# Questions at the Interface: A Minibinder for a Spirochaetales Cyclase Family Protein

The target is a cyclase family protein from Spirochaetales, possibly one domain of it.
Target sequence: MKSWDKMYRTAELINLSHTLSDGDVSYPGDPPTLIREWATLEKDHFRLKQISFGSHSSTHMDSPSHLIQEGRSLDSYSPSAFFHEAFVLDCRGLLSIGEKEVGVVPSAVTAVLFLTGWQEHWNQERYLEDPPLLTKGATSLLLERGVRMFGFDSPSCDELSSESLPIHHLIFSYDGLILENLCNLDRIAGKIVSLVALPMLLSESDGAPARVIASSTL
The binder is a 69-residue minibinder.
Starting binder sequence: MKFEDLPERIRERLLRAFEVAAEFYPDLSPEEIISKFLELNIRAYLKKYYSEEEVEEILEEFLKELEKR

Predicted complex (target, then binder):
């Protein structure tokens, strides 16, 4: 049995977000991530950086407004939407993640994190090549069970060539949220974890970079 | 394939990415901006529509277009 105090004080916390770095890989066609010094201690007596990035840069959360005209923006979700019991499904070696594969997901979780192994290719050309896909059947099954947070250590759960993004749309039709570009999922494979995924609070945003943290359950 | 032969949507996306980076790093040459910040993204984006040989040609023509400025 766990509580906020127990998770916060006693559990080992594992970071699931990439460091946001100057020149990071971005989804094909998206804005680049750029970070430079604006002020230095030597010249200005304080440090400050200028930062430019797309709303879907690095480890980030997608909201329904990304693809749906009247879809919820990220800032309309209460903070409780960002805390979950999550199962980490080991999907390494698969080309597609179907109903059979998700059948092992425990019924009590509200989030699933999909370990595809793509995290190993971060900032490499391979990262943007044919990540494993989530099927409509698997997605529907999880949504019907009450899963509302879907996380991936890859750039997308849909084909990168897709214009329609059918899996994104399906998740968003239930007001679900998507985490992309997660890392360190191999350290928690097969476990149920307490998940905290806190997106940057951007006005009316279709998505935002997020700090994602998992803790062991006791 | 020449840069001007690309669909407008693709040309605009490439130019927007470059302009953001060029404004951010005004002292870098177009070649430096492409190689340091944009090349992997542009290659992956163009590969959705074009062969590897075409992608290389488009990048070369894009750089030539940027250097005219």

The site on the target is built mostly from a loop, D22 to T33, rich in glycine and proline. Beside it lie strand residues L34, I35 and R36, with Q50, I51 and S52 on another strand. E125 and L128 add a helical edge, and E129, L160, S161 and E163 lie in nearby loops. The surface therefore offers greasy patches, exposed backbone and negative charges.

The binder meets it with two helices and the loop between them. In helix 1, R13, A21 and F24 face the target, followed by Y25 in the loop. In helix 2, F37, L38, L40, N41, A44, Y45, K47 and K48 do so.

Structures and binding effects alike are computed here, not measured, so every effect is a prediction. Each variant is compared with the working design, the best one so far.

## 1. F24V, F37Y and A44L

Problem: Three changes arrive together: F24V near the end of helix 1, and F37Y and A44L on helix 2. Does a smaller side chain at 24 matter when 37 gains a hydroxyl and 44 gains bulk?

Solution: The variant comes out level with the working design in the prediction, so the start is kept. Binder F24 packs against target L34, I35, R36, Q50, I51 and S52; V24 keeps only L34 and R36, plus the backbone hydrogen bond to R36. Y37 adds a hydrogen bond to target D22, and L44 still packs on P28 and L128. The gain at 37 may offset the loss at 24, but the trio cannot show this.

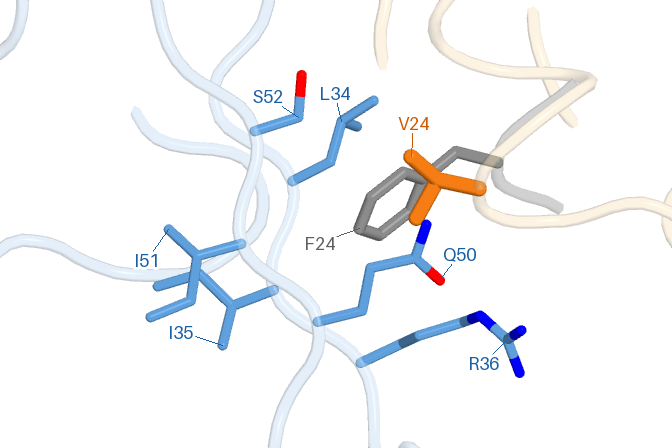
Close-up of F24V, with the old side chain gray, the new one orange and target residues L34, I35, R36, Q50, I51 and S52 blue. Only one of the repeated predictions is pictured each time, with dashes for its possible hydrogen bonds; the text goes by what most predictions agree on, which may be fewer bonds.

## 2. F24L

Problem: Now F24 changes alone, to leucine. Can a flexible aliphatic side chain stand in for the aromatic ring?

Solution: It is a poorer predicted binder, and the working design stands. F24's broad packing and its backbone hydrogen bond to target R36 have no reliable counterpart, because the model does not place L24 with confidence. Losing the flat aromatic surface may contribute, though valine was tolerated here alongside two other changes.

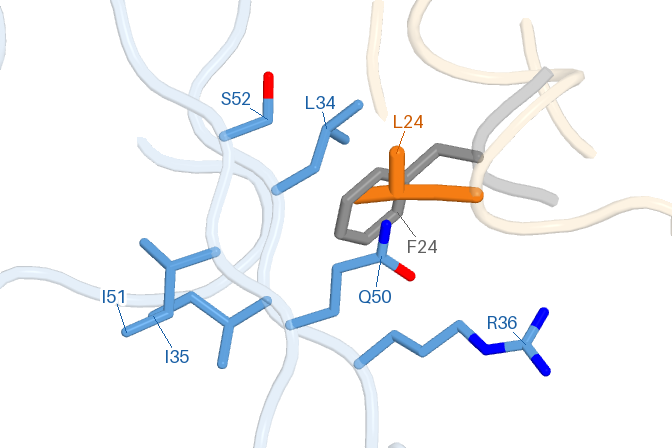
Close-up of F24L beside target residues L34, I35, R36, Q50, I51 and S52.

## 3. L40I, R43K and F62L

Problem: L40I and R43K sit on helix 2, and F62L on helix 3. What might two conservative swaps near the target's helical edge do, with a third change farther off?

Solution: This variant comes out ahead in the prediction and becomes the working design. Binder L40 touches target E125, while I40 packs on both V25 and E125. R43 has no steady partner, but K43 forms a salt bridge with E125. Opposite charges suit each other there, though arginine is positive too, so charge alone does not explain the difference. Residue 62 has no steady target contact before or after, and the three effects cannot be separated.

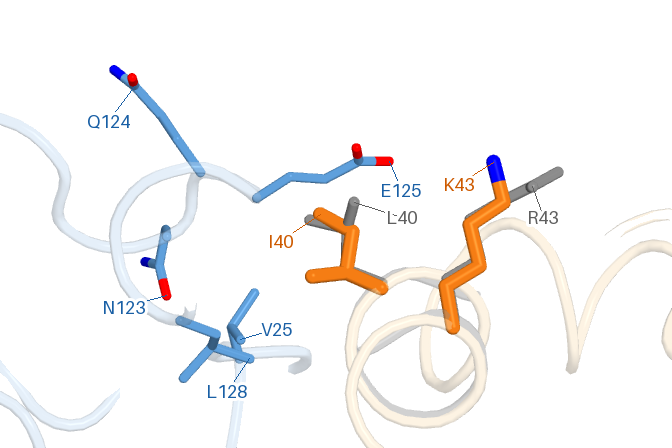
Close-up of L40I and R43K beside target residues V25, N123, Q124, E125 and L128.

## 4. A44Q, Y45F and K48L

Problem: Three neighbors on helix 2 change: A44Q, Y45F and K48L. Would a longer polar group at 44 pay off while 45 and 48 become greasier?

Solution: The set is expected to hurt, so it is not carried forward. Yet the listed contacts look healthy: Q44 keeps A44's packing on target P28 and L128 and adds a hydrogen bond to E129, F45 still packs on P28 and G29, and L48 rests on S161, where K48 had only a slight touch. The contacts do not explain the result. An extra hydrogen bond is evidently no guarantee of a better prediction.

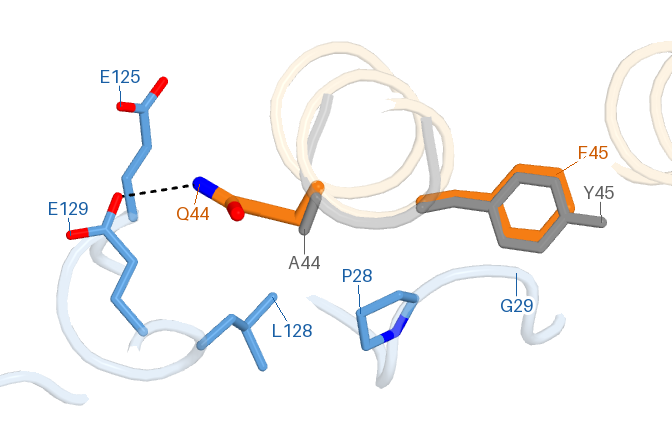
Close-up of A44Q and Y45F beside target residues P28, G29, E125, L128 and E129.

## 5. A21N and F24L

Problem: Helix 1 takes two changes, A21N and F24L. Can asparagine replace a small nonpolar residue while leucine returns at 24?

Solution: Predicted binding is much poorer, and the working design stays. A21 packs on target L34, and F24 covers the strand residues around it; neither replacement is placed with confidence. Polar asparagine is a doubtful match for greasy L34, but F24L already did badly alone, so A21N's share is unknown.

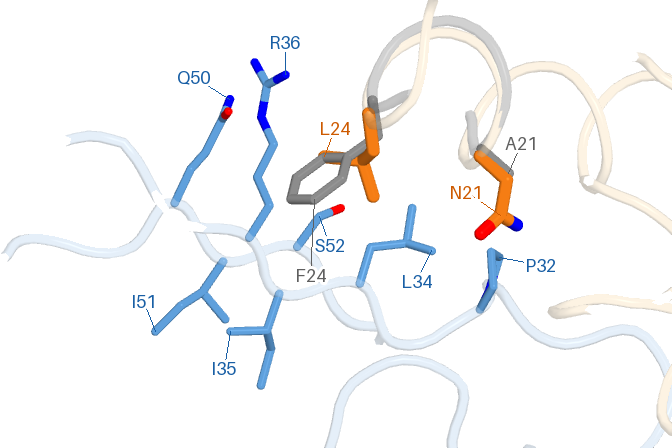
Close-up of F24L and A21N, the variant laid onto the earlier design's pose, with target residues P32, L34, I35, R36, Q50, I51 and S52.

## 6. A21W and I40K

Problem: A21W puts a large ring on helix 1, and I40K puts a charge on helix 2. Is there room for one and a use for the other?

Solution: The pair falls far behind in the prediction and is dropped. The packing of A21 on target L34 and of I40 on V25 and E125 gives way to a model without a trustworthy placement. Tryptophan's bulk could be a problem where alanine fits, but the two changes are not separated.

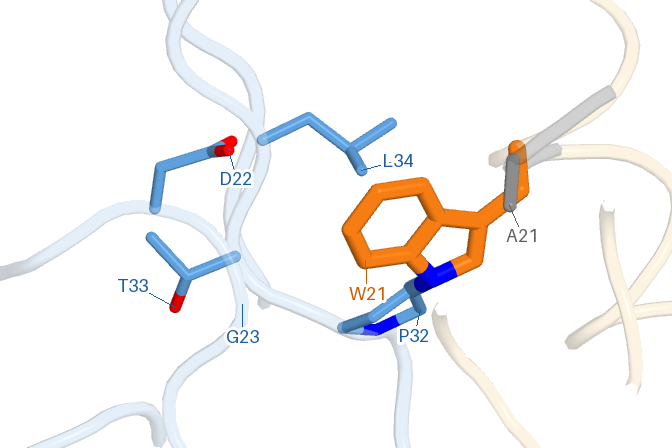
Close-up of A21W beside target residues D22, G23, P32, T33 and L34.

## 7. A17N

Problem: A17N is a single change on helix 1, facing the target's glycine- and proline-rich loop. Is a polar side chain useful here?

Solution: Yes, it is expected to help, and N17 joins the working design. A17 merely grazes target P32. N17 packs on P32 and its side chain hydrogen-bonds to the backbone of G29 and D30. A likely reason is that the amide gives exposed loop backbone a polar partner, which alanine cannot do. As this change stands alone, the gain belongs to it.

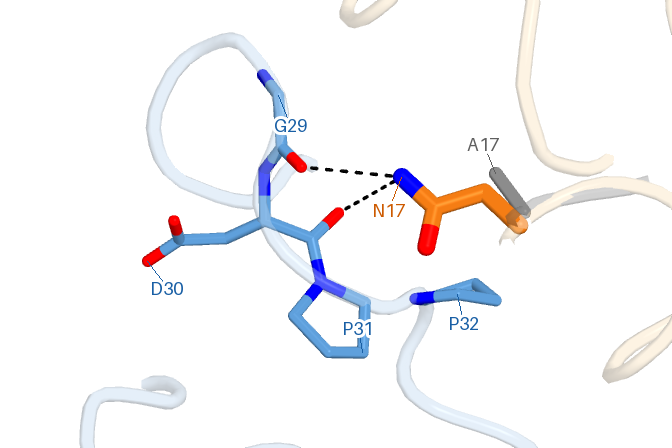
Close-up of A17N beside target residues G29, D30, P31 and P32.

## 8. N17W, A21V and I40P

Problem: N17W and A21V alter helix 1, while I40P puts proline into helix 2. Can bulk at 17 and 21 make up for the loss of asparagine?

Solution: The prediction drops steeply, and the working design is unchanged. N17's hydrogen bonds to the backbone of target G29 and D30, A21's packing on L34 and I40's packing on V25 and E125 all lack a confident replacement. Proline commonly disrupts helices, which may be part of the trouble, but no single change can be blamed.

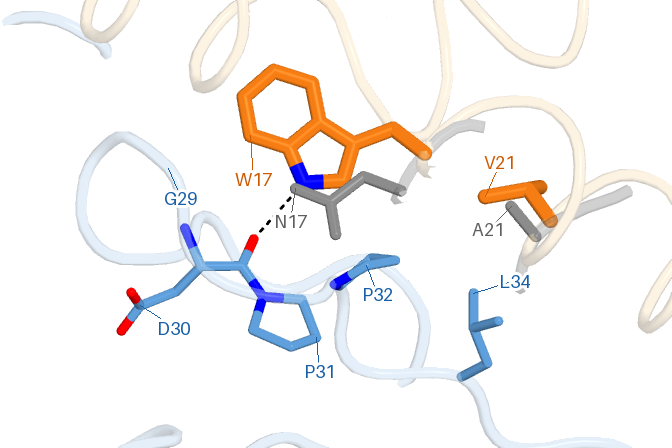
Close-up of N17W and A21V beside target residues G29, D30, P31, P32 and L34.

## 9. R13S, N17W and I40P

Problem: N17W and I40P come again, now with R13S on helix 1. What happens when arginine is also cut down to serine?

Solution: This is a far poorer predicted binder, so nothing is carried forward. In the working design, R13 packs on target G29 and hydrogen-bonds to its backbone, beside N17's own bonds to the loop. None of the three new residues has a reliable placement. Tryptophan lacks asparagine's amide, a plausible cost, yet R13S and I40P remain tangled up with it.

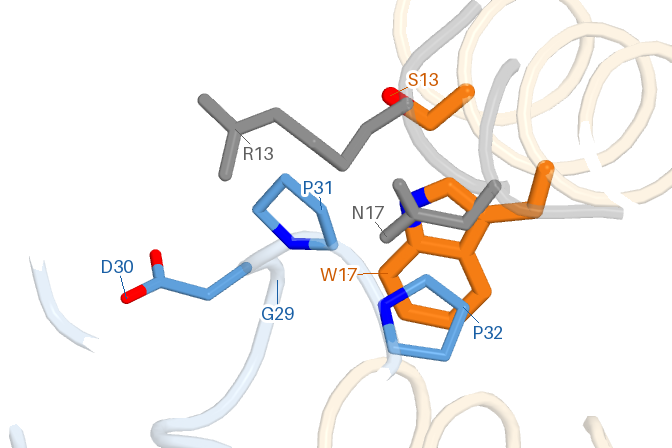
Close-up of N17W and R13S beside target residues G29, D30, P31 and P32.

## 10. I40Y

Problem: Position 40 on helix 2 changes alone, from isoleucine to tyrosine. Does a larger, partly polar ring suit this spot?

Solution: It comes out behind in the prediction, and I40 stays. I40 packs on target V25 and E125; Y40 keeps E125 but trades V25 for Q124. Compact, greasy isoleucine probably matches V25 better than tyrosine does.

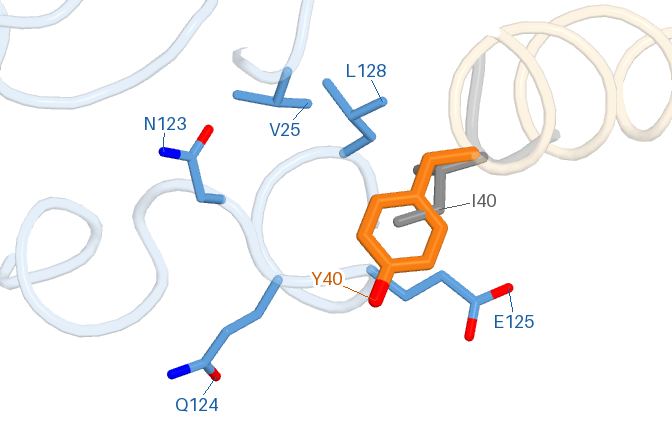
Close-up of I40Y beside target residues V25, N123, Q124, E125 and L128.

## 11. E19D and N41S

Problem: E19D shortens an acidic residue on helix 1, and N41S shortens a polar one on helix 2. Is less reach a handicap?

Solution: Not here: the pair is a better predicted binder and becomes the working design. N41 hydrogen-bonds to target S26 and to the backbone of S26, Y27, G29 and D30, and also packs on P28. S41 keeps side-chain hydrogen bonds to the backbone of Y27 and G29 and packs on S26. Residue 19 has no steady contact either way, while K43 shows its salt bridge with E125. Fewer bonds at 41 do not explain a gain, and the pair leaves the credit undivided.

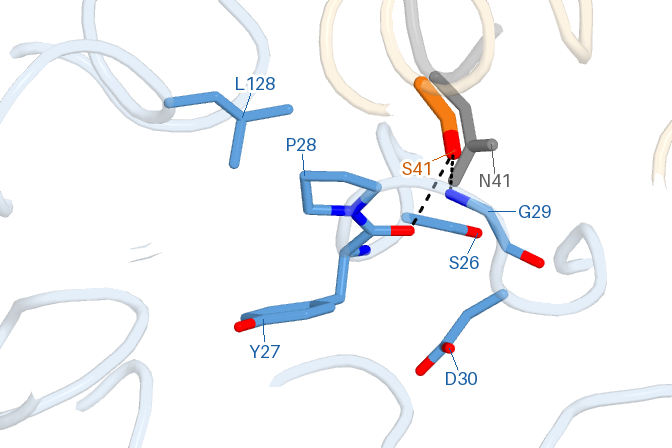
Close-up of N41S beside target residues S26, Y27, P28, G29, D30 and L128.

## 12. L38F

Problem: L38F is a single change on helix 2. Would an aromatic ring cover the target's proline better than leucine?

Solution: It is expected to hurt badly, and L38 is retained. Both side chains pack on target P32, so the difference lies around them. V20 loses P32, Y25 loses its packing on R36 and I40 loses V25, despite a new salt bridge from K36 to D22 and new packing by F37 on P32 and S41 on P28. The larger ring may be crowding its neighbors.

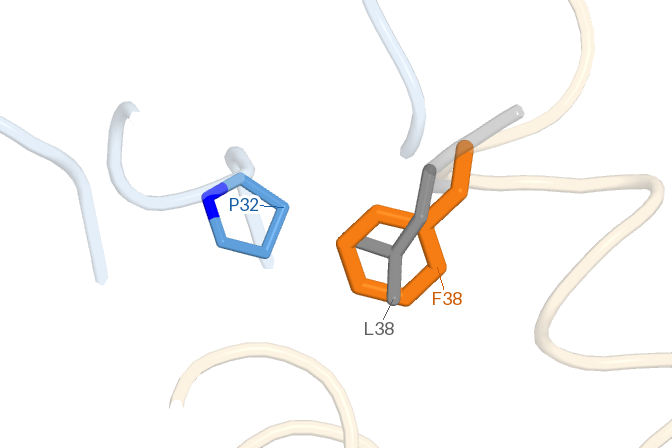
Close-up of L38F beside target residue P32.

## 13. Y25K and F37Y

Problem: Y25K alters the loop between the helices, and F37Y adds a hydroxyl on helix 2. Can charge replace an aromatic ring close to an acidic target residue?

Solution: The two designs are tied in the prediction, so the working design stays. Y25 hydrogen-bonds to target D22 and packs on L34 and R36; K25 makes a salt bridge with D22, still packs on L34 and keeps the hydrogen bond to I35's backbone. Y37 adds a hydrogen bond to D22, while V20 loses P32. Lysine's positive charge suits D22, but this seems only to balance what is lost.

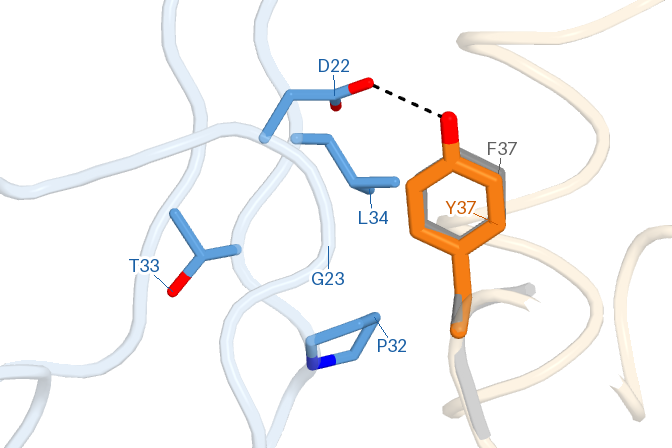
Close-up of F37Y beside target residues D22, G23, P32, T33 and L34.

## 14. K36R, F37H and K43H

Problem: Helix 2 takes K36R, F37H and K43H. Do new polar groups near D22 compensate for a changed lysine at 43?

Solution: The set comes out behind in the prediction and is set aside. R36 gains a salt bridge with target D22, and H37 a hydrogen bond to it while still packing on G23 and L34. Against that, H43 has no steady partner where K43 pairs with E125, and V20 loses P32. Histidine is often uncharged, so a weaker attraction to E125 is a plausible factor, not a proven one.

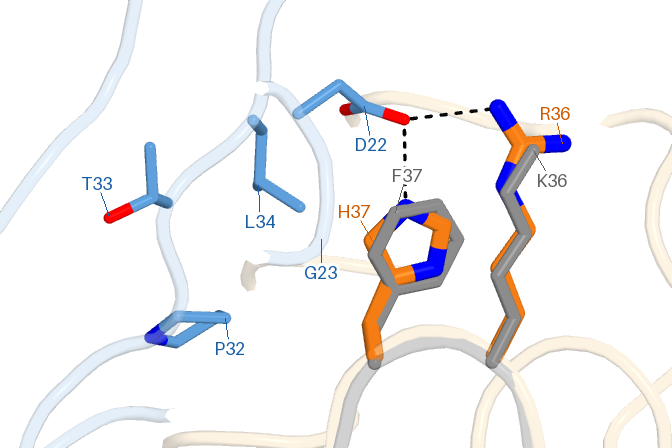
Close-up of F37H and K36R beside target residues D22, G23, P32, T33 and L34.

## 15. L6V and Y50F

Problem: L6V and Y50F both lie in binder loops. Can small changes away from the interface shift the prediction?

Solution: No difference emerges, and the working design is kept. Neither position has a steady target contact before or after, so the interface offers nothing to separate the versions.

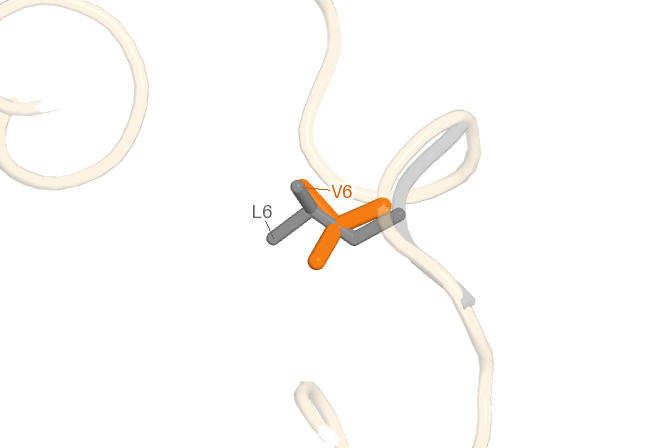
Close-up of L6V, with no target residue close enough to be drawn.

## What this target wants from a binder

The overall best is the working design from variant 11, carrying A17N, E19D, L40I, N41S, R43K and F62L. It is a far better predicted binder than the start.
Final binder sequence: MKFEDLPERIRERLLRNFDVAAEFYPDLSPEEIISKFLEISIKAYLKKYYSEEEVEEILEELLKELEKR

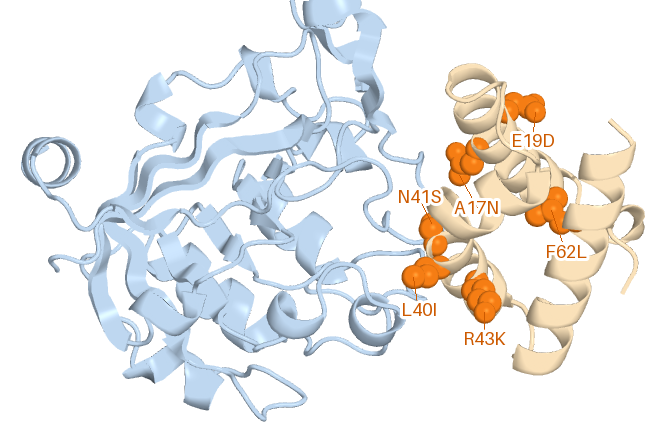
The whole final complex, with the target pale blue, the binder pale orange and the side chains that differ from the start shown as orange spheres.

On helix 1, the predictions favor a small polar side chain at 17: asparagine, tested alone, reaches the backbone of target G29 and D30. Keep alanine at 21 against L34; asparagine, tryptophan and valine all appear in failing sets, though never alone. Phenylalanine is the safest choice at 24, since leucine alone does worse and valine only ties, in company.

On helix 2, keep an aromatic at 37, where tyrosine ties twice in mixed sets. Position 38 wants leucine over P32, as phenylalanine alone is much worse. Position 40 favors isoleucine near V25 and E125; tyrosine alone is worse, and lysine and proline appear only in failing sets. Lysine at 43 suits E125, and serine at 41 suits the loop, but both came in with other changes.

What to avoid is bulk where a compact residue already fits, and trading greasy packing for polarity without a clear partner. Nor should contacts simply be counted: some variants gain hydrogen bonds or salt bridges and still fall behind in the prediction.